Scientist: The target is lachrymatory-factor synthase from Aristolochia fimbriata: MATEEKWQGKASAKVPGVSPEKVWAVLEDYGNVHKYLPSLDATALDFGEPGKLGCVRVCSGPPLPGAQDRAFTHEKLVVYDPANRTLSYEVTENNIGFKDFVATHKVVAEEDGSSSIEWSFVTPPMDSPFWSVEKIMGYIGYSVNHMAQTIAKESYEKITEINF

The starting minibinder is: SKKEKLLEQMEYYIKQYLPQLEFLLDGGNDNVTMELDNGDDDDEDAKEEIIDYIIKSMIDVIEYFYSRFKSLQ

Folding the sequences together gives this model.
Amino acid sequence: MATEEKWQGKASAKVPGVSPEKVWAVLEDYGNVHKYLPSLDATALDFGEPGKLGCVRVCSGPPLPGAQDRAFTHEKLVVYDPANRTLSYEVTENNIGFKDFVATHKVVAEEDGSSSIEWSFVTPPMDSPFWSVEKIMGYIGYSVNHMAQTIAKESYEKITEINF
Amino acid sequence: SKKEKLLEQMEYYIKQYLPQLEFLLDGGNDNVTMELDNGDDDDEDAKEEIIDYIIKSMIDVIEYFYSRFKSLQ
């Protein structure tokens, strides 16, 4: 019987009306991710600096359902490739049950001058009461779409504010 | 009170899901795609998967706080 050694998946969401450069500028601002993710209410840089490998951000938010404590992850930057608008981080210390979990965010240029955000992951299979591969897919789909819509909304509001 | 604090926490956690749920239910065009590592993807399935995730997440929150509420006696 073939058994998968890793769970992997990808979700992608379009960012209407926003150029790849502007979307990338938001994502590479490593210590501010909570501003566009609904699961987070705080981010702090713990070590290093954005754009340098080994930079660690600590992200936190409300407890997972059934948990007693606020959720947190330490996210260490392990790939930084601005030429391809790509970064990857490894979740290290955390209380949400992740081990060797790696996420990648990439901004893809669309033909009409707008963008898409791709959020992918690779992790060993988990023995967790909260996480299944399906739940992770739901989470990244929900999150990447929220991220895309938040960035699009902020861009529109800035245009409207300028024209008044 | 402890009961009042629990209700406020529950409301806070549920509210994070409402903006995207409302957008998707109002027929918002979210061009979201999803792929598991088997190459199977479908844009209509992605929207419904997100709605399903949101609904199940809100149910999990409610069940968790209901359990906490019952333990207060």
């Amino acid at each position: 019987m073939a058994t998968e050694e890793k769970w992997q998946g990808k979700a992608s969401a379009k960012v209407p009306g926003v150029s790849p450069e502007k979307v990338w500028a938001v994502l590479e601002d490593y210590g501010n991710v909570h501003k566009y993710l609904p699961s987070l209410d705080a981010t702090a840089l713990d070590f290093g600096e954005p754009g340098k490998l080994g930079c660690v951000r600590v992200c936190s938010g409300p407890p997972l359902p059934g948990a007693q404590d606020r959720a947190f992850t330490h996210e260490k930057l392990v790939v930084y490739d601005p030429a391809n608008r790509t970064l990857s981080y490894e979740v290290t210390e955390n209380n949400i049950g992740f081990k060797d979990f790696v996420a990648t965010h990439k901004v893809v240029a669309e033909e009409d001058g707008s963008s898409s955000i791709e959020w992918s992951f690779v992790t060993p299979p988990m023995d967790s009461p909260f996480w299944s591969v399906e739940k992770i897919m739901g989470y990244i789909g929900y999150s990447v779409n929220h991220m895309a819509q938040t960035i699009a909304k902020e861009s529109y509001e800035k245009i409207t504010e300028i024209n008044f | 009170s402890k009961k009042e604090k629990l209700l406020e926490q529950m409301e806070y956690y549920i509210k994070q899901y409402l903006p995207q749920l409302e957008f998707l239910l109002d027929g918002g065009n979210d061009n979201v795609t999803m792929e598991l590592d088997n190459g199977d993807d479908d844009d209509e399935d992605a929207k419904e998967e997100i709605i399903d995730y949101i609904i199940k997440s809100m149910i999990d929150v409610i069940e968790y706080f209901y359990s906490r509420f019952k333990s207060l006696q």

Colleague: Every structure and outcome here is a computed prediction, not a laboratory measurement.

Scientist: Which way does Y53R, in the binder's third helix, shift predicted affinity?

Colleague: Downward, so the start remains our reference. Y53 lies against target K135, G138, Y139 and Y142, and with arginine no reliable pose emerges. This arrangement probably depends on the ring's broad packing.

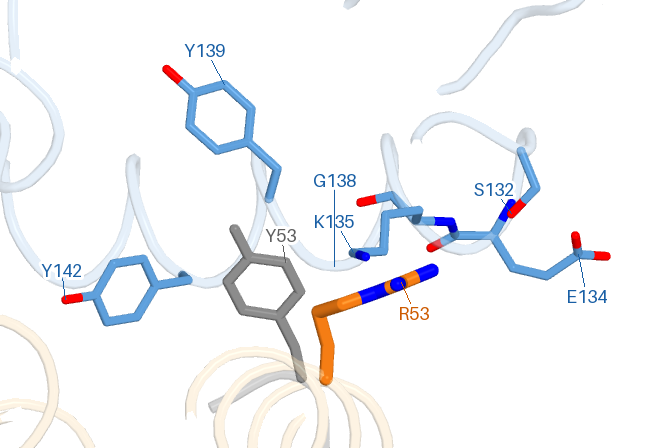
Y53R overlaid on the reference pose near target K135, G138, Y139 and Y142, with the old side chain gray, the new orange and the target blue. Each close-up shows one of several predicted models, with close polar atoms joined by dashes; a bond that most other predictions lack is treated as absent in the text.

Scientist: Is P19A, in the first helix, predicted to bind more strongly?

Colleague: No, more weakly, and its placement becomes uncertain. P19 has no steady target contact, so contacts don't explain the loss.

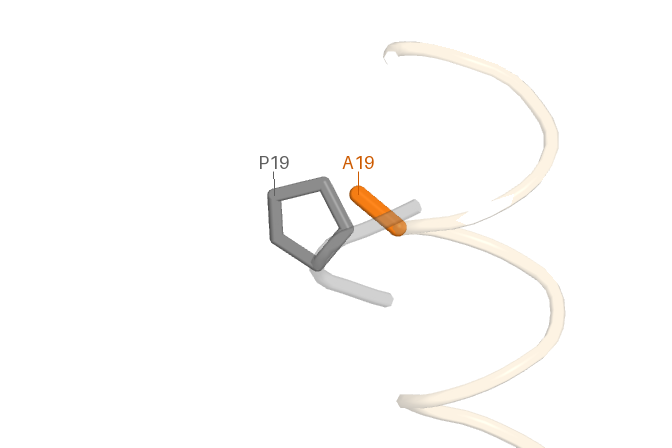
P19A overlaid on the reference pose, with no target residue nearby.

Scientist: Is E49K, in the third helix, an upgrade or a downgrade?

Colleague: A predicted upgrade, and the new reference. Neither residue steadily touches the target, and binder M34 loses contact with target G141, so the benefit of reversing this charge is unexplained.

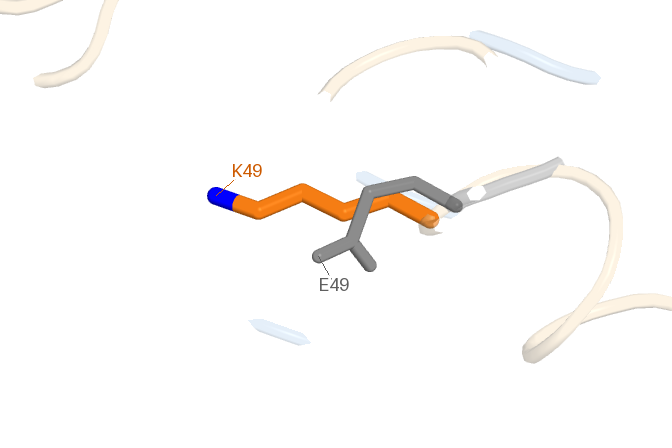
E49K, with no target residue nearby.

Scientist: Where do Q16F, Y17L and Y53R together move affinity?

Colleague: Likely upward, and all three carry forward. The pose shifts. Binder positions 16 and 17 leave target Y142: F16 meets target L64, F130 and Y139, and L17 meets F130. Binder R53 rests against target E134 and K135, while binder P19 and F23 now reach Y142. The new hydrophobic packing may explain why arginine is tolerated here after hurting alone.

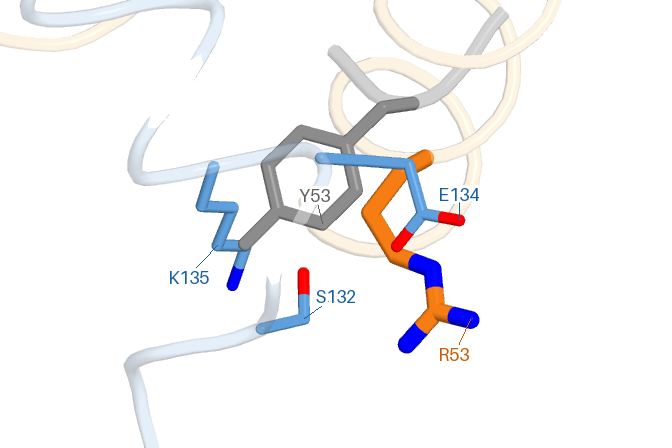
Y53R, with the old binder overlaid on the new pose, near target S132, E134 and K135.

Scientist: Does combining F16L, F23E and N31R strengthen predicted binding?

Colleague: No, it appears far weaker, with no dependable pose. In the reference, F16 sits against target L64, F130 and Y139, F23 covers target Y142 and N145, and N31 hydrogen-bonds to target K14 and N145. Losing either ring or those polar bonds could be responsible.

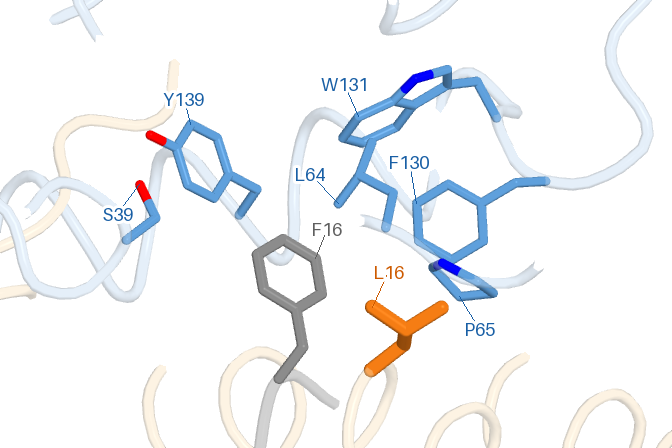
F16L overlaid on the reference pose near target L64, F130 and Y139.

Scientist: How would you rate Y12Q, Q20R and E35K?

Colleague: A large predicted downgrade, with no convincing placement. Y12 packs against target L64 and P65, and Q20 hydrogen-bonds to the backbone of target Y139. E35 forms a salt bridge with target K10, which lysine would probably repel, though the three effects can't be separated.

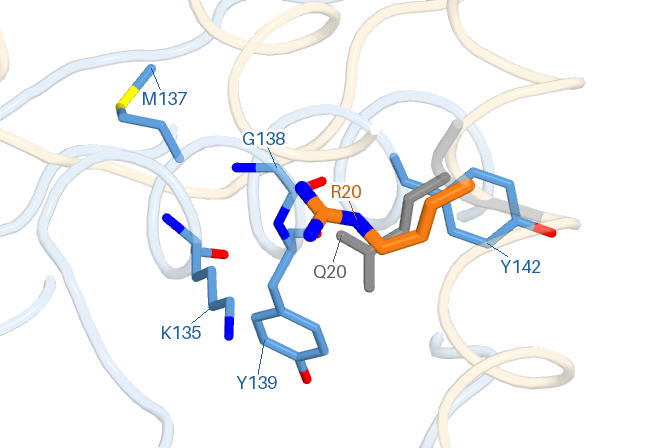
Q20R overlaid on the reference pose near target G138, Y139 and Y142.

Scientist: Which direction does affinity take with the loop mutation N38Q?

Colleague: Neither; it is likely unchanged, so the reference stays. The longer amide trades a hydrogen bond to target Q8 for one to the backbone of target K6, apparently an even exchange.

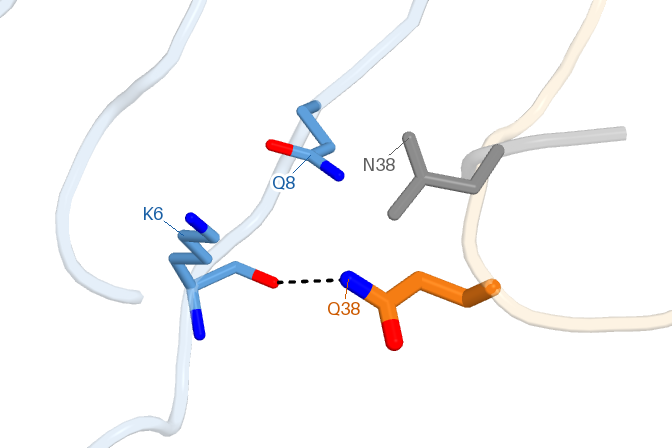
N38Q, with the old binder overlaid on the new pose, near target K6 and Q8.

Scientist: Should L17K with L36F bind more strongly?

Colleague: No, the prediction is far weaker, and the pose is unresolved. L17 touches target F130, and L36, on the binder's strand, touches target V133 and M137. A charge may suit the first hydrophobic site poorly, or a ring may crowd the second.

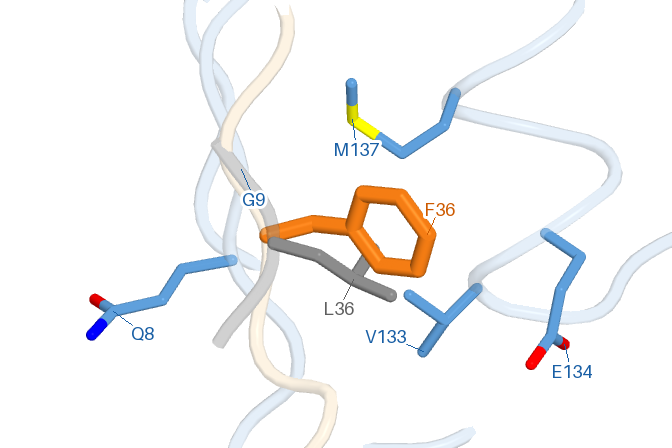
L36F near target V133, E134 and M137.

Scientist: Upgrade or downgrade for L17R with F23L?

Colleague: A steep predicted downgrade, again without a trustworthy pose. Arginine replaces the leucine beside target F130, and the ring against target Y142 and N145 disappears. Both charged replacements at binder position 17 accompany large losses, but neither comes alone.

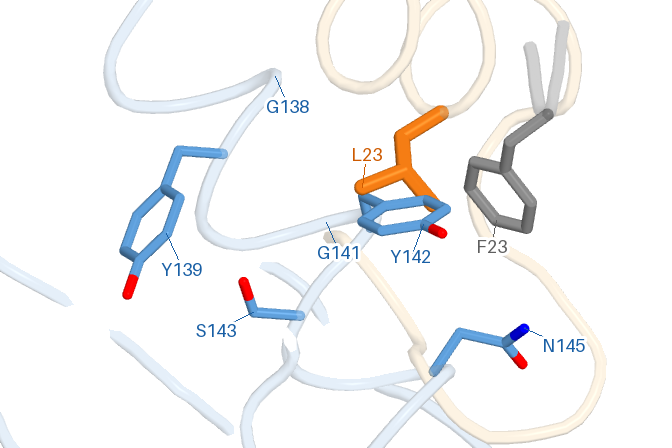
F23L overlaid on the reference pose near target Y142 and N145.

Scientist: What do E8W, Y12F and K49V do to affinity?

Colleague: It likely drops. W8 gains contact with target P63, F12 keeps tyrosine's packing against target L64 and P65, and V49 settles against target E134, which lysine only grazes. Losing a positive charge near that glutamate might matter, but more contact evidently needn't help.

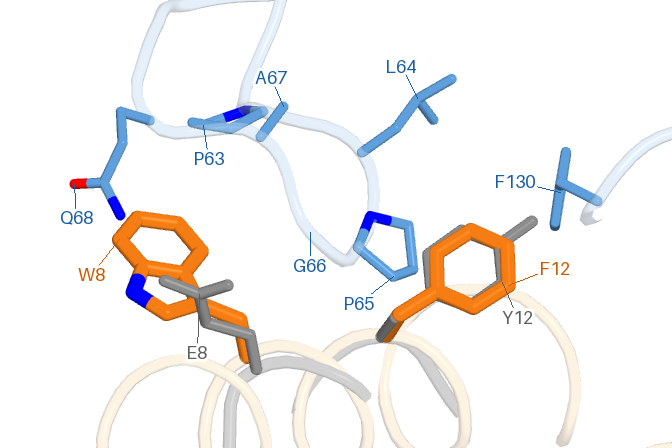
Y12F and E8W near target P63, L64 and P65.

Scientist: Is Q20L, in the first helix, expected to bind more tightly?

Colleague: No, more weakly. Leucine packs against target G138, Y139 and Y142 but cannot make glutamine's hydrogen bond to the Y139 backbone. That bond may steady the interface, since binder L36, N38 and R53 also lose contacts.

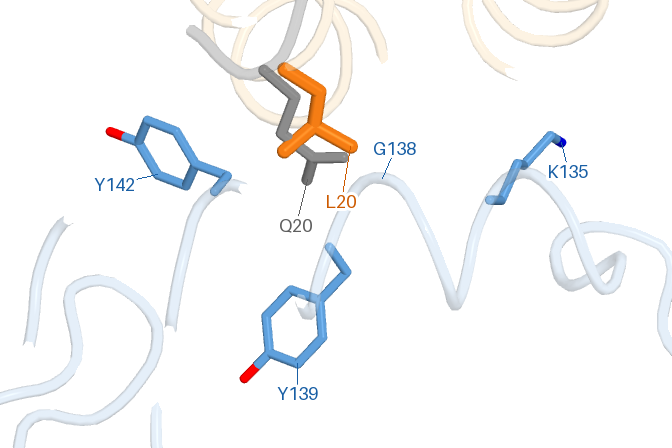
Q20L near target G138, Y139 and Y142.

Scientist: Are E8L and T33Q a step up or down?

Colleague: Sideways in the predictions, so neither is kept. Binder position 8 has no steady contact before or after. Position 33 pairs with target S12 through the backbone, which either residue can supply.

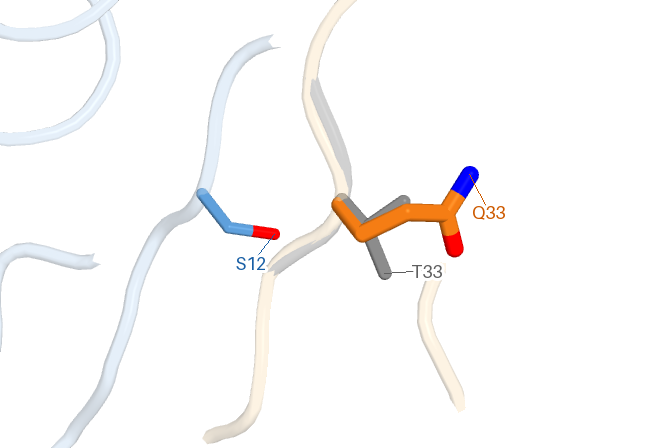
T33Q beside target S12.

Scientist: Which way does L36I move affinity?

Colleague: Likely neither way, and leucine stays. Isoleucine, equally hydrophobic and similar in size, keeps the contacts with target V133 and M137. Elsewhere, binder F16 gains target P65, while binder E35 loses its salt bridge.

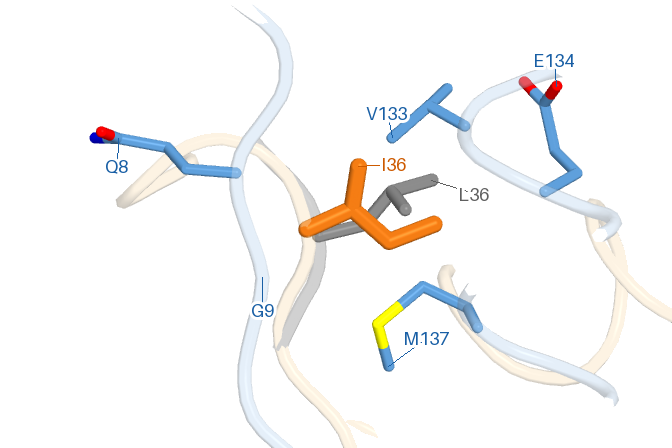
L36I near target V133 and M137.

Scientist: Does R53E improve predicted binding?

Colleague: No, it appears comparable, and arginine stays. Glutamate still lies against target E134 and K135. A new hydrogen bond to target S132 may offset the like charge of E134; this pose seems to accept either charge.

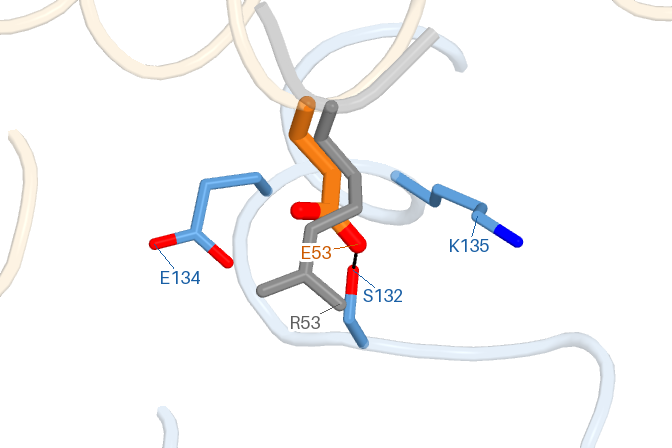
R53E near target S132, E134 and K135.

Scientist: How do you rate N38G with F65Y?

Colleague: A predicted upgrade, and our new reference. Glycine gives up the contact with target Q8, and position 65, in the third helix, has no steady contact either way. Binder F16 gains target P65 and binder L36 loses target V133, but contacts offer no clear explanation.

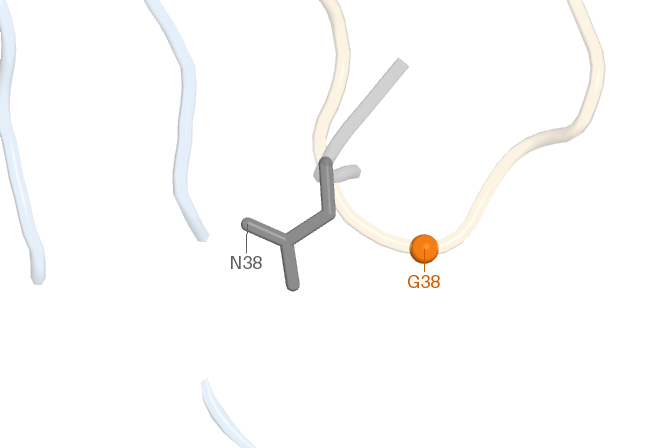
N38G, with the old binder overlaid on the new pose and no target residue nearby.

Scientist: Where does affinity go with M34F, L36I and D37K?

Colleague: Likely up, and all three join the reference. F34 keeps methionine's contacts with target M137 and G141 and adds A11. I36 still touches target M137, and K37 adds packing to its backbone bond with target Q8. Since L36I alone changes little earlier, the gain plausibly comes from the ring filling more space, the lysine, or both.

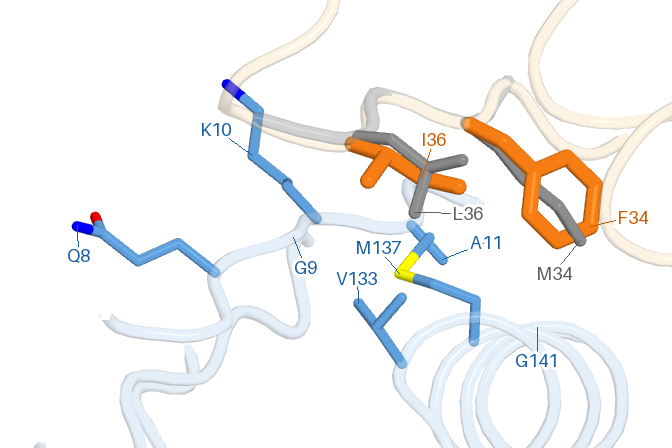
M34F and L36I near target A11, M137 and G141.

Scientist: Is Y13R with F34Y predicted to bind more strongly?

Colleague: No, more weakly. R13 keeps target P65 but loses F130, and Y34 keeps target M137 and G141 but loses A11. Either nonpolar site may dislike the added polarity.

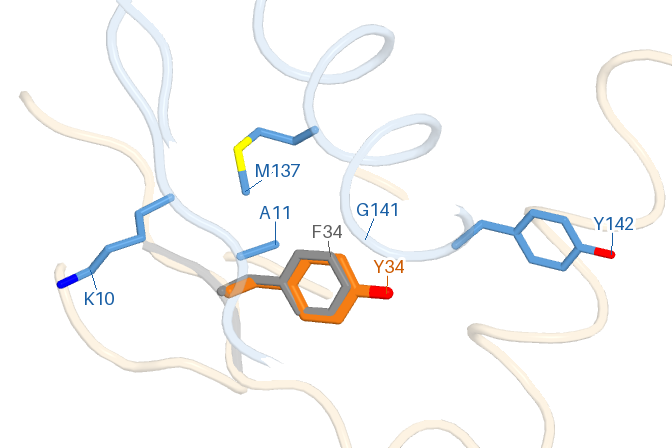
F34Y near target A11, M137 and G141.

Scientist: Are Y13N, P19A and D30E an upgrade or a downgrade?

Colleague: A predicted downgrade. N13 also keeps target P65 and loses F130. A19 touches target Y142 as proline does, and position 30 has no steady contact. Binder Y12 loses its hold on target P63 and P65, suggesting the first helix sits differently.

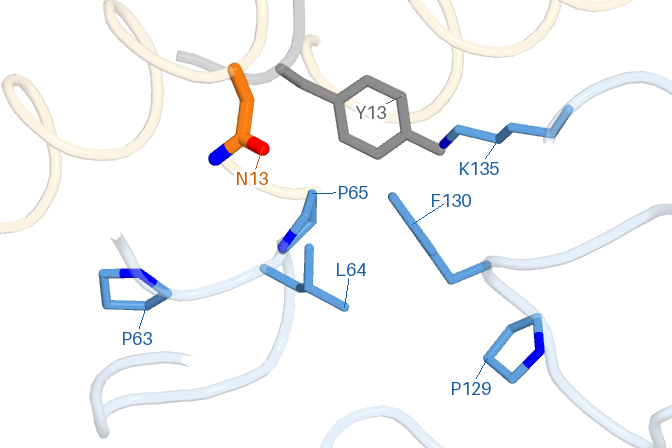
Y13N near target P65 and F130.

Scientist: Which way does D30E alone shift affinity?

Colleague: Likely neither, so the reference stands. Neither acid, in the second helix, steadily contacts the target, though binder R53 loses a hydrogen bond to target S132. That points to Y13N, P19A or both for the previous loss.

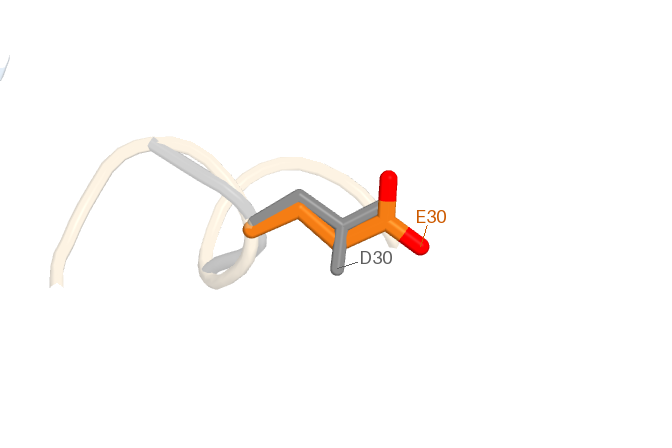
D30E, with no target residue nearby.

Scientist: Which design is best overall?

Colleague: The one carrying Q16F, Y17L, M34F, L36I, D37K, N38G, E49K, Y53R and F65Y. It has a confident modelled interface and is predicted to bind far better than the start: SKKEKLLEQMEYYIKFLLPQLEFLLDGGNDNVTFEIKGGDDDDEDAKEKIIDRIIKSMIDVIEYYYSRFKSLQ

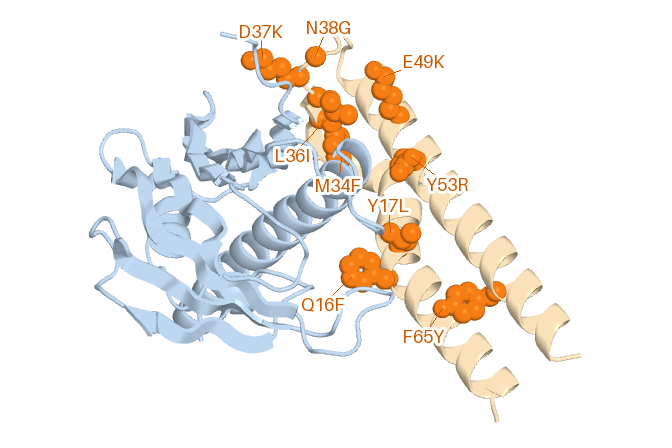
The final complex, target pale blue and binder pale orange, with side chains that differ from the start as orange spheres.

Scientist: What does this target want from a binder?

Colleague: The predictions favor a hydrophobic first-helix face, with binder Y12, Y13, F16 and L17 covering the target's loops around P65 and F130. Binder P19 and F23 pack against target Y142, and Q20 supplies an amide for the Y139 backbone.

They also favor backbone pairing of binder positions 31, 33, 35 and 37 with target K14, S12, K10 and Q8. Along that stretch, binder F34 and leucine or isoleucine at 36 pack against target M137, while E35 complements K10. Binder positions 30, 33 and 53 tolerate some variation in this pose.

Avoid Q20L, and be wary of replacing P19. Charges at binder positions 17 and 23, lysine at 35, a ring at 36, tyrosine at 34 and losing the rings at 12, 13, 16 or 23 also look unfavorable, although that evidence comes only from combined mutations.